# Mutating an antibody Fv against a Chitinophaga SdpI/YhfL family protein

The target is an SdpI/YhfL family protein from Chitinophaga, possibly a single domain: MKEIIQSTYFNASLLAGIVFLTMGFFIRRFPPKSKNTWYGYRSTLSTKNTAMWYAANNHAAYISRRLGTLLIIFGIGCAIFFTRQTEVFFYCTITPVIMSVLYMAGYTEWRLSQEFDEEGNRMEE

The starting Fv, with each chain numbered sequentially, is: VH: QVQLVQSGAEVKKPGASVKVSCKAFGYTFTSYTIHWVRQAPGQGLEWVGWISPKRGRTNYAQKFQGRVTMTRDTSISTAYMELSRLRSDDTAVYYCARNDYDDNTFDIWGQGTMVTVSS VL: DIQMTQSPSSVSASVGDRVTIACRASESIKGLLNWYQQRPGKAPQLLIYAADNLESGVPSRFSGSGSGTDFTLTINSLQPEDFATYYCQQNLGPSATFGGGTKLEIK

Backbone model:
Amino acid sequence: MKEIIQSTYFNASLLAGIVFLTMGFFIRRFPPKSKNTWYGYRSTLSTKNTAMWYAANNHAAYISRRLGTLLIIFGIGCAIFFTRQTEVFFYCTITPVIMSVLYMAGYTEWRLSQEFDEEGNRMEE
Amino acid sequence: QVQLVQSGAEVKKPGASVKVSCKAFGYTFTSYTIHWVRQAPGQGLEWVGWISPKRGRTNYAQKFQGRVTMTRDTSISTAYMELSRLRSDDTAVYYCARNDYDDNTFDIWGQGTMVTVSS
Amino acid sequence: DIQMTQSPSSVSASVGDRVTIACRASESIKGLLNWYQQRPGKAPQLLIYAADNLESGVPSRFSGSGSGTDFTLTINSLQPEDFATYYCQQNLGPSATFGGGTKLEIK
């Protein structure tokens, strides 16, 4: 147990990547049925109506799985490249996690703005 | 009191066009999408299309593409549905309904407009 | 456009009976299904939205369930005023297609 914590495989990118991937598959399998559900992607747009709620959570689950996979690959790469848990190692592994959180929110909001009009009507077909 | 009031019954010959109006009362007309739904005598409900009043965007059922035109006049809070090249099977009651976008439900319906196409 | 199939097309039942009406979508609509009641000569009225939420003023004997492609409307203790035609309607969008309807008749 102590050896796992001291390993370069114990890094922010790998851990967050596993969380993103797991969360993305969970939401894909068990979509939150209403905006009153205790989990799910929440924003002003996603809670506007039920159709937007479902679409937002579908997009968030999709991108979460992709970002999770990329973070896992990057985290393993960092674990191999760095021989010790240096300060640079921590910055390199945590920065992609922060950027991934921002990207997930930006992607999901952008997809909602493309699929729905200002009145909540779905535009794509 | 929120309501939708439609124009009166129409009798048309095959090949003609009909334009049904739907005037909104008691709410901000530009904030809600108007759907059009028809019902042939003794038959079920059939969705025709919707119009978003703020920008005039429309979406039509595939069955009616090319024959239906939906418009609105925001100055008098009125939506219109025009159906061209009428056939006897277009005989139906045509309803307008307001879409409550919070839940995407038809919460307010007009009284219906009977359109009869006699051959 | 998404196809909505209702069954049965008609039901004969007595006051106090439990009636179940089914609705199936041609593709997943998640929980985006509404139920409407139409009395003869009247415009339809909303009963249930988002598959299982009762509209304000609707008696508690009405209930809805389902998600994905298979949905049901249940009336637990049929009353004389429930004699009407019932429609399901998908609101996934951009279309808003209806089921063929189920006519509820009193024996």
């Amino acid at each position: 147990m102590k050896e796992i914590i001291q390993s370069t495989y114990f890094n922010a990118s790998l851990l967050a990547g596993i969380v993103f991937l797991t969360m993305g598959f969970f939401i894909r399998r068990f979509p939150p049925k209403s905006k009153n559900t205790w989990y799910g992607y929440r924003s002003t747009l996603s809670t506007k109506n039920t159709a937007m709620w479902y679409a937002a959570n579908n997009h968030a689950a999709y991108i979460s799985r992709r970002l999770g996979t990329l973070l896992i690959i990057f985290g393993i790469g960092c674990a191999i490249f760095f021989t010790r848990q240096t300060e640079v190692f921590f910055y390199c592994t945590i920065t992609p996690v922060i950027m991934s959180v921002l990207y997930m929110a930006g992607y999901t909001e952008w997809r909602l703005s493309q699929e729905f009009d200002e009145e909540g009507n779905r535009m794509e077909e | 009191q929120v309501q939708l009031v439609q124009s009166g019954a129409e009798v048309k010959k095959p090949g003609a066009s009909v334009k049904v109006s739907c005037k909104a009362f008691g709410y901000t007309f530009t904030s809600y999408t108007i759907h059009w739904v028809r019902q042939a005598p003794g038959q079920g409900l059939e969705w025709v299309g919707w119009i978003s009043p703020k920008r005039g965007r429309t979406n039509y059922a595939q069955k009616f593409q090319g024959r239906v035109t939906m418009t609105r006049d925001t100055s008098i809070s009125t939506a219109y549905m025009e159906l061209s090249r009428l056939r006897s099977d277009d005989t139906a009651v045509y309803y307008c309904a307001r879409n409550d976008y919070d839940d995407n439900t038809f919460d307010i319906w007009g009284q219906g407009t009977m359109v009869t196409v006699s051959s | 456009d998404i196809q909505m199939t209702q069954s049965p097309s008609s039901v004969s039942a007595s006051v106090g009976d439990r009636v179940t009406i089914a609705c199936r979508a041609s593709e997943s609509i998640k929980g985006l299904l509404n139920w409407y009641q139409q009395r003869p000569g009247k415009a339809p009225q909303l009963l249930i939205y988002a598959a299982d939420n009762l509209e304000s003023g609707v008696p508690s004997r009405f209930s809805g369930s389902g998600s994905g492609t298979d949905f049901t409307l249940t009336i637990n203790s049929l009353q004389p005023e429930d004699f009407a035609t019932y429609y399901c309607q998908q609101n996934l969008g951009p279309s808003a297609t209806f089921g063929g309807g189920t006519k509820l008749e009193i024996k």

All structures and outcomes here are predictions from a modeled interface, not measurements.

## Mutant 1: heavy-chain Arg55 to Ser; light-chain Leu92 to Trp

This mutant ranks better than the starting Fv and becomes the parent sequence. Light-chain Leu92 rests against target Arg122 and hydrogen-bonds to it through the backbone. Trp keeps these interactions and extends its broad ring onto Tyr54 and Ala55 of a target helix.

Heavy-chain Ser55 gives up a salt bridge to target Glu118 and only grazes Glu119, while heavy-chain Asn104 gains a hydrogen bond to the backbone of target Ala51. The added contacts plausibly outweigh the lost charge pair.

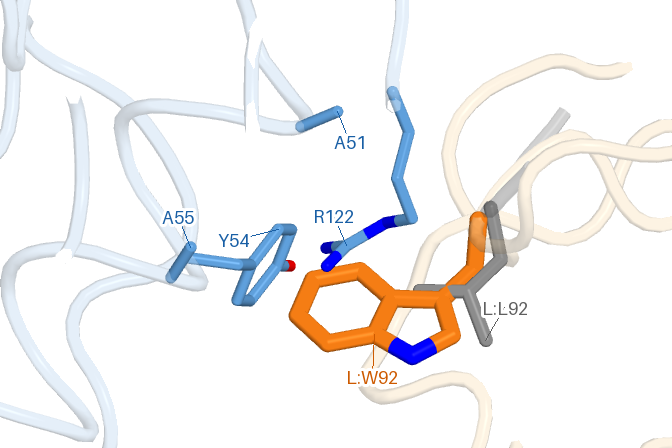
Light-chain Leu92 to Trp, with the old side chain gray, the new one orange, and target Ala51, Tyr54, Ala55 and Arg122 blue. These views use one predicted model apiece and draw its polar contacts as dashes; only those that persist from model to model count as bonds in the text.

## Mutant 2: heavy-chain Ser52 to Arg; light-chain Leu32 to Phe and Pro94 to Tyr

The combination ranks far worse and is dropped. In the parent sequence, heavy-chain Ser52 hydrogen-bonds to target Glu119, light-chain Leu32 fits against target Thr50, Ala51 and Tyr54, and light-chain Pro94 lies along target Arg122, Met123 and Glu124. Every replacement is bulkier, so crowding is possible, but the mutant yields no reliable structure to show it.

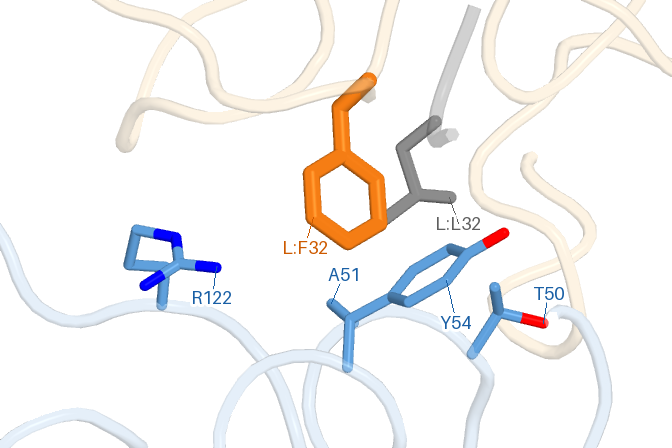
Light-chain Leu32 to Phe, beside target Thr50, Ala51, Tyr54 and Arg122.

## Mutant 3: heavy-chain Asp102 to Glu; light-chain Lys30 to Tyr and Pro94 to Lys

These mutations are expected to enhance affinity together, and all carry forward. Light-chain Tyr30 keeps the contact Lys makes with target Tyr54 and also reaches Asn58, adding a hydrogen bond. A ring with a polar tip suits this mixed aromatic and polar patch.

Light-chain Lys94 retains target Met123 but trades Arg122 and Glu124 for Glu125, placing a positive charge by the acidic tail. Heavy-chain Glu102 preserves Asp's backbone hydrogen bonding to target Thr50. No single mutation can be given the credit.

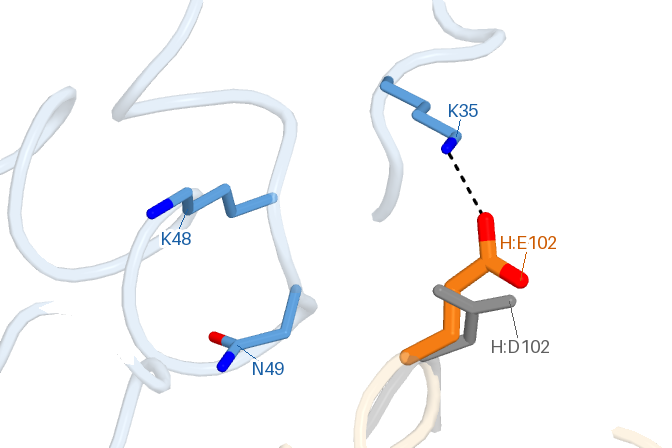
Heavy-chain Asp102 to Glu, near target Lys35, Lys48 and Asn49.

## Mutant 4: heavy-chain Glu102 to Asp; light-chain Trp92 to Gln

This pair is predicted to be severely damaging, so the parent sequence stands. There, light-chain Trp92 covers target Ala51, Tyr54, Ala55 and Arg122, a surface that the smaller, polar Gln would probably cover poorly. The mutant cannot be placed reliably on the target. Since earlier complexes accommodate heavy-chain Asp102, losing the ring is the likelier cause.

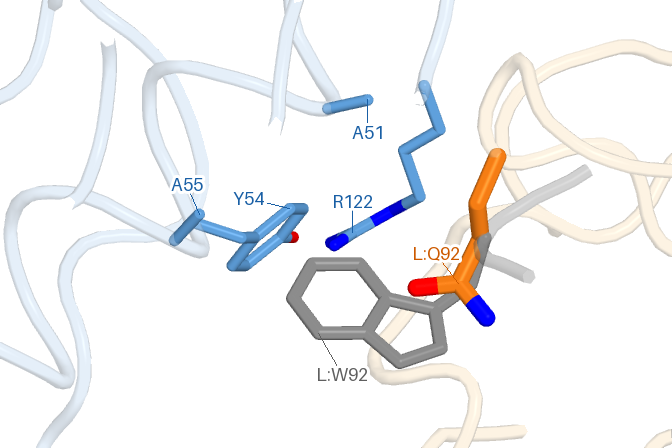
Light-chain Trp92 to Gln, with target Ala51, Tyr54, Ala55 and Arg122.

## Mutant 5: heavy-chain Trp50 to Glu; light-chain Trp92 to Met

The mutant scores far below the parent sequence and is discarded. It removes both the light-chain ring on the target helix and the heavy-chain ring against target Asn121. Met is hydrophobic but lacks a flat face, and Glu brings negative charge toward an acidic target loop. Either could matter, but the binding geometry is too uncertain to tell.

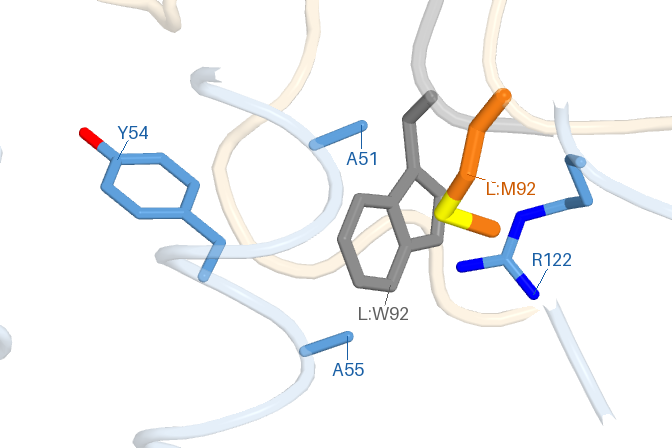
Light-chain Trp92 to Met, with target Ala51, Tyr54, Ala55 and Arg122.

## Mutant 6: heavy-chain Trp50 to Leu and Lys54 to Ile; light-chain Trp92 to Asp

These mutations are predicted to destabilize the complex greatly and are not kept. Both rings are again removed, along with heavy-chain Lys54, which lies against target Glu119. No dependable structure emerges, though a short, charged Asp seems ill suited to the target's alanines and tyrosine ring.

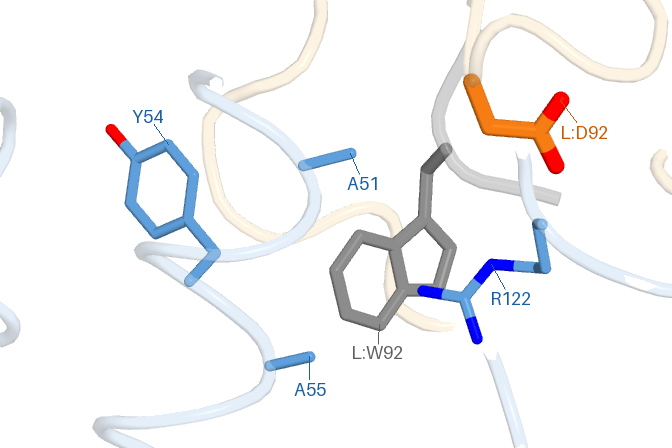
Light-chain Trp92 to Asp, with target Ala51, Tyr54, Ala55 and Arg122.

## Mutant 7: heavy-chain Asn104 to Leu; light-chain Asn91 to His

This pair is predicted to be advantageous and joins the parent sequence. Heavy-chain position 104 exchanges its hydrogen bond to the backbone of target Ala51 for packing against Asn49 and Ala51, suggesting that a snug nonpolar fit serves well here. Heavy-chain Tyr101 loses contact with target Lys48. Light-chain position 91 has no lasting target contact as Asn or His, although an indirect contribution is possible.

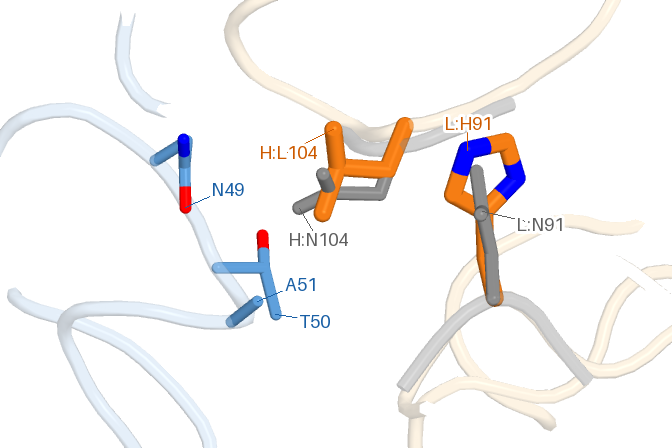
Heavy-chain Asn104 to Leu and light-chain Asn91 to His, near target Asn49, Thr50 and Ala51.

## Mutant 8: heavy-chain Arg57 to Asn; light-chain Tyr30 to His and Gly31 to Phe

The set is expected to reduce affinity sharply and is dropped. Heavy-chain Arg57 forms salt bridges with target Asp117 and Glu118, whereas the shorter, neutral Asn only brushes Asp117.

Light-chain His30 preserves the contact with target Tyr54 and the hydrogen bond to Asn58. Light-chain Phe31 adds packing against target Lys33 and Tyr54, and heavy-chain Tyr101 regains target Lys48. With contacts otherwise kept or gained, the missing salt bridges are the most plausible explanation.

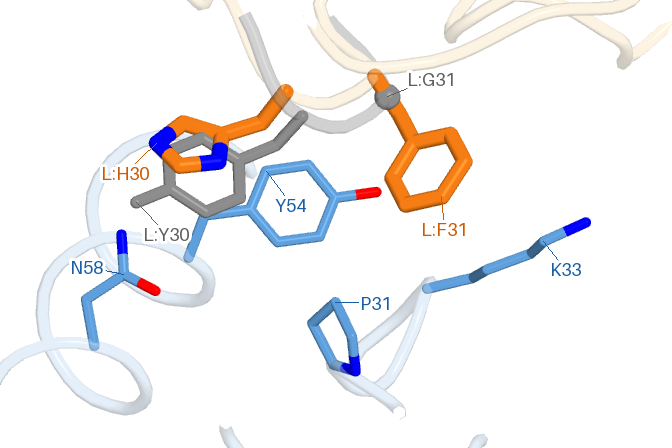
Light-chain Tyr30 to His and Gly31 to Phe, near target Pro31, Lys33, Tyr54 and Asn58.

## Mutant 9: heavy-chain Glu102 to Asp; light-chain Leu32 to Phe

This mutant ranks far worse, leaving the parent sequence unchanged. In the parent, heavy-chain Glu102 now has a salt bridge to target Lys35, which the shorter Asp might not reach. Light-chain Phe32 may also overfill the space Leu occupies beside target Thr50, Ala51 and Tyr54. Neither mutant carrying that Phe gives a trustworthy complex, but neither tests it alone.

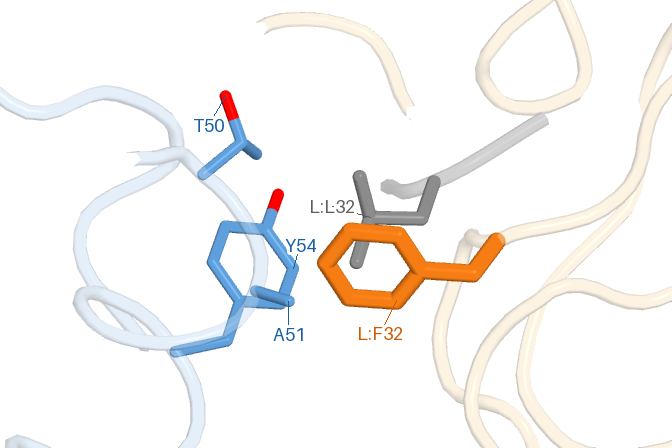
Light-chain Leu32 to Phe, beside target Thr50, Ala51 and Tyr54.

## Mutant 10: light-chain Tyr30 to Ile and Trp92 to Leu

The pair scores far below the parent sequence and is set aside. Light-chain Ile30 contacts target Pro31 and Tyr54 but lacks the hydrogen bond to Asn58. Light-chain Leu92 keeps target Ala51, Tyr54 and the backbone bond to Arg122, yet loses packing against Ala55 and Arg122.

Light-chain Lys94 also loses target Met123, and a new backbone hydrogen bond from light-chain Gly31 to target Tyr54 does not compensate. Hydrophobicity alone apparently cannot replace this pair of rings.

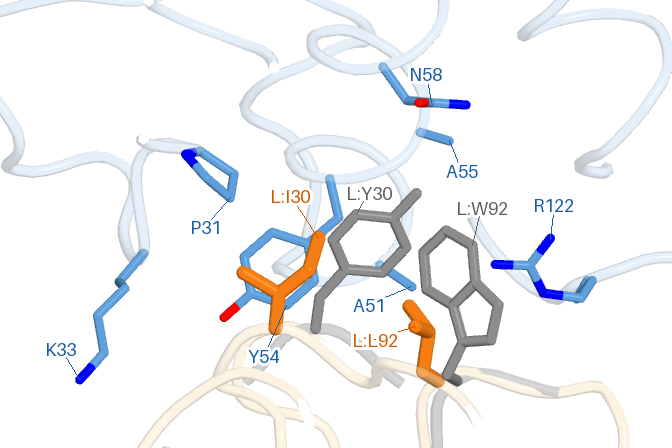
Light-chain Tyr30 to Ile and Trp92 to Leu, with target residues including Tyr54, Ala55, Asn58 and Arg122.

## Mutant 11: heavy-chain Asp100 to Glu and Tyr101 to Pro

Together these are predicted to stabilize the complex, and both enter the parent sequence. Heavy-chain Tyr101 leans on target Glu119 and hydrogen-bonds to it, while Pro merely skims target Lys48 and Asn49. Heavy-chain position 100 has no persistent target contact before or after. The contacts do not explain the gain, though Pro might restrict the loop to a useful shape.

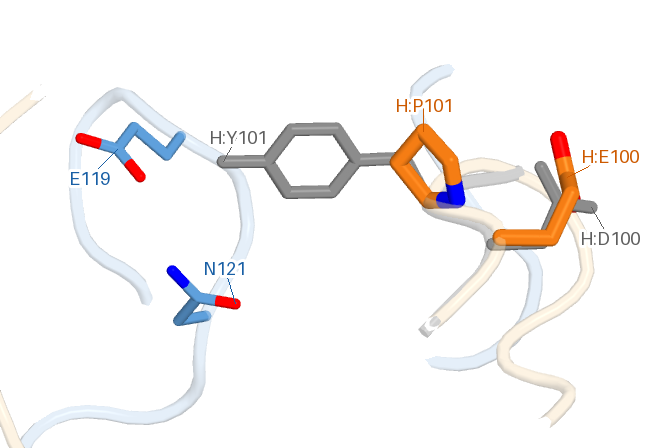
Heavy-chain Asp100 to Glu and Tyr101 to Pro, with target Glu119 and Asn121.

## Mutant 12: heavy-chain Pro101 to Ile; light-chain Asp52 to Pro

This mutant ranks worse and is not retained. Heavy-chain Ile101, like Pro, makes only glancing contact, here with target Asn49 and Glu119. Light-chain Pro52 loses Asp's salt bridge to target Lys33. That loss, or altered loop shape, may outweigh a new hydrogen bond from light-chain Lys94 to the backbone of target Met123.

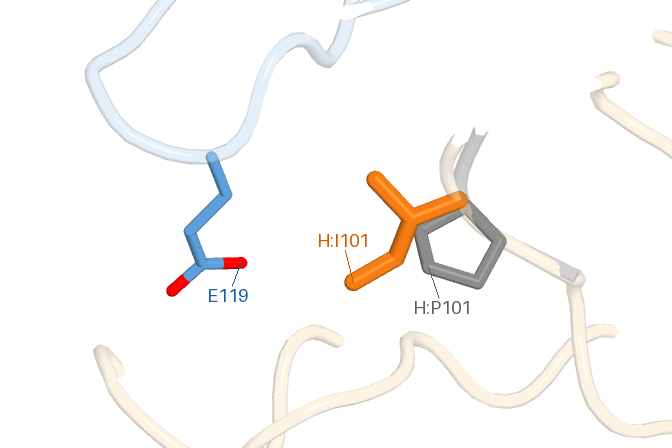
Heavy-chain Pro101 to Ile, near target Glu119.

## Mutant 13: heavy-chain Thr33 to Ser and Leu104 to Thr; light-chain Leu32 to Ile

The combination is predicted to be highly damaging and is discarded. Heavy-chain Ser33 stays in faint contact with target Asn121, and light-chain Ile32 meets the same target residues as Leu. The clearer suspect is heavy-chain Thr104, which gives up the packing against target Asn49 and Ala51. Elsewhere, heavy-chain Ser55 loses the hydrogen bond it now makes to target Glu119, while heavy-chain Asp103 gains one to target Thr50.

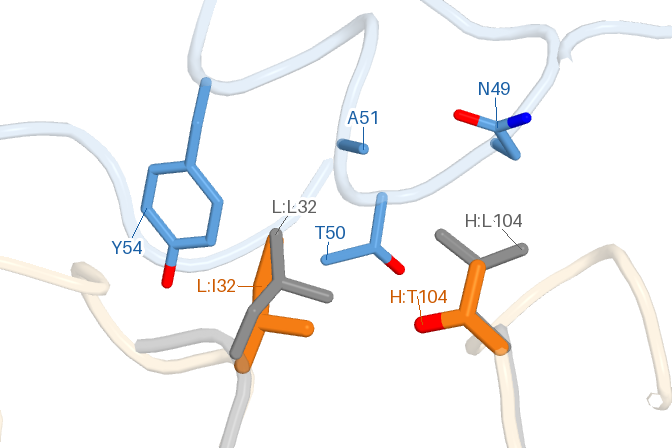
Light-chain Leu32 to Ile and heavy-chain Leu104 to Thr, with target Asn49, Thr50, Ala51 and Tyr54.

## Mutant 14: heavy-chain Leu104 to Gln; light-chain Lys94 to Tyr

These mutations are expected to reduce affinity, so the parent sequence stays. Heavy-chain Gln104 loses target Ala51 and scarcely reaches Asn49, although heavy-chain Asp103 again bonds to target Thr50. Light-chain Lys94 lies along target Arg122, Glu124 and Glu125, whereas the uncharged Tyr contacts Met123 and Glu124. Poorer packing and lost charge complementarity could both contribute.

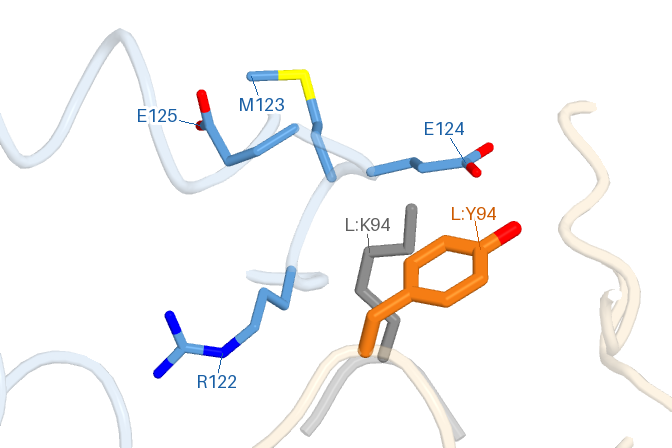
Light-chain Lys94 to Tyr, beside target Arg122, Met123, Glu124 and Glu125.

## Mutant 15: heavy-chain Ser55 to Arg and Leu104 to Pro; light-chain Lys94 to Tyr

The mutant scores below the parent sequence and is dropped. Heavy-chain Arg55 swaps the hydrogen bond to target Glu119 for a salt bridge to Glu118. Light-chain Tyr94 spans target Arg122 through Glu125, and heavy-chain Asp103 bonds to target Thr50. Heavy-chain Pro104, however, only grazes that Thr50. Every replacement of this Leu accompanies a decline, suggesting that its packing matters, though none is tested alone.

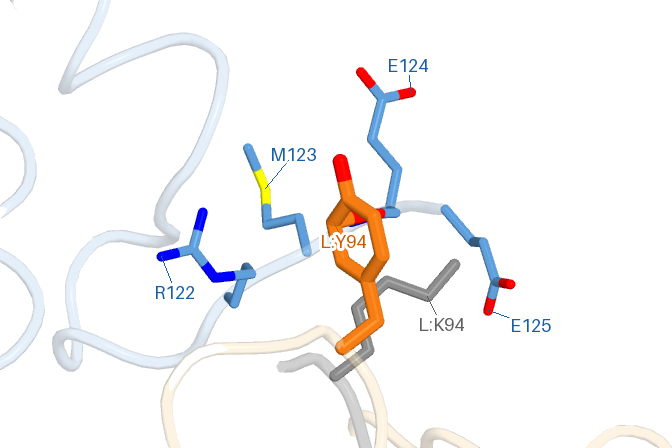
Light-chain Lys94 to Tyr, along target Arg122 through Glu125.

## Mutant 16: heavy-chain Thr58 to Gln and Asn59 to Gln

This pair is predicted to be tolerated, ranking about level with the parent sequence, and is not adopted. Heavy-chain position 58 makes no sustained target contact either way, and heavy-chain Gln59 loses only a marginal touch on target Glu124. Light-chain Tyr30 also loses its packing against target Asn58, at little apparent cost.

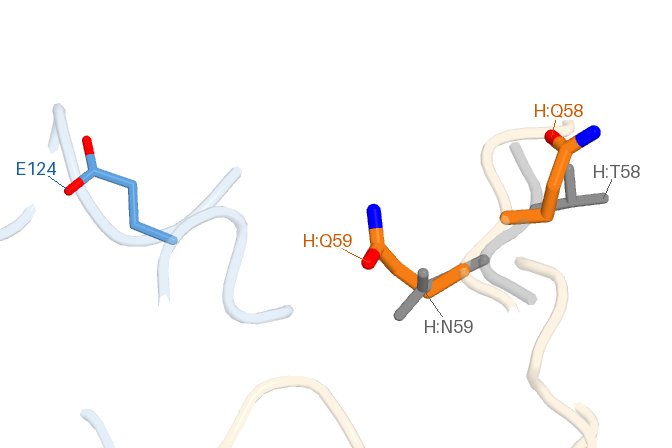
Heavy-chain Thr58 to Gln and Asn59 to Gln, with target Glu124.

## The final design and what the target favors

Mutant 11 is the best overall and ranks far better than the starting Fv: VH: QVQLVQSGAEVKKPGASVKVSCKAFGYTFTSYTIHWVRQAPGQGLEWVGWISPKSGRTNYAQKFQGRVTMTRDTSISTAYMELSRLRSDDTAVYYCARNEPEDLTFDIWGQGTMVTVSS VL: DIQMTQSPSSVSASVGDRVTIACRASESIYGLLNWYQQRPGKAPQLLIYAADNLESGVPSRFSGSGSGTDFTLTINSLQPEDFATYYCQQHWGKSATFGGGTKLEIK

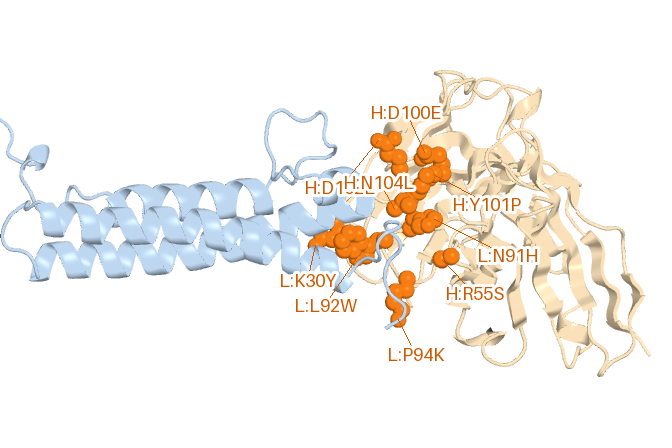
The final complex, with the target pale blue, the binder pale orange and side chains that differ from the start as orange spheres.

The confidently modeled complex carries the new heavy-chain residues Ser55, Glu100, Pro101, Glu102 and Leu104, and light-chain Tyr30, His91, Trp92 and Lys94. Because the mutations come in groups, individual preferences are inferences.

Around the target helix, the predictions favor close, largely nonpolar packing. This means a broad Trp at light-chain 92, a hydrogen-bonding ring at light-chain 30, and Leu at light-chain 32 and heavy-chain 104.

Along the target's acidic tail, they favor positive heavy-chain Arg57 and light-chain Lys94, small hydroxyl side chains at heavy-chain 52 and 55 for target Glu119, and heavy-chain Trp50 against target Asn121. Acidic light-chain Asp52 and heavy-chain Glu102 complement target Lys33 and Lys35, respectively.

The predictions disfavor combinations that remove either interface Trp, break the final design's salt bridges, enlarge light-chain Leu32 to Phe, or replace heavy-chain Leu104 with a polar residue or Pro.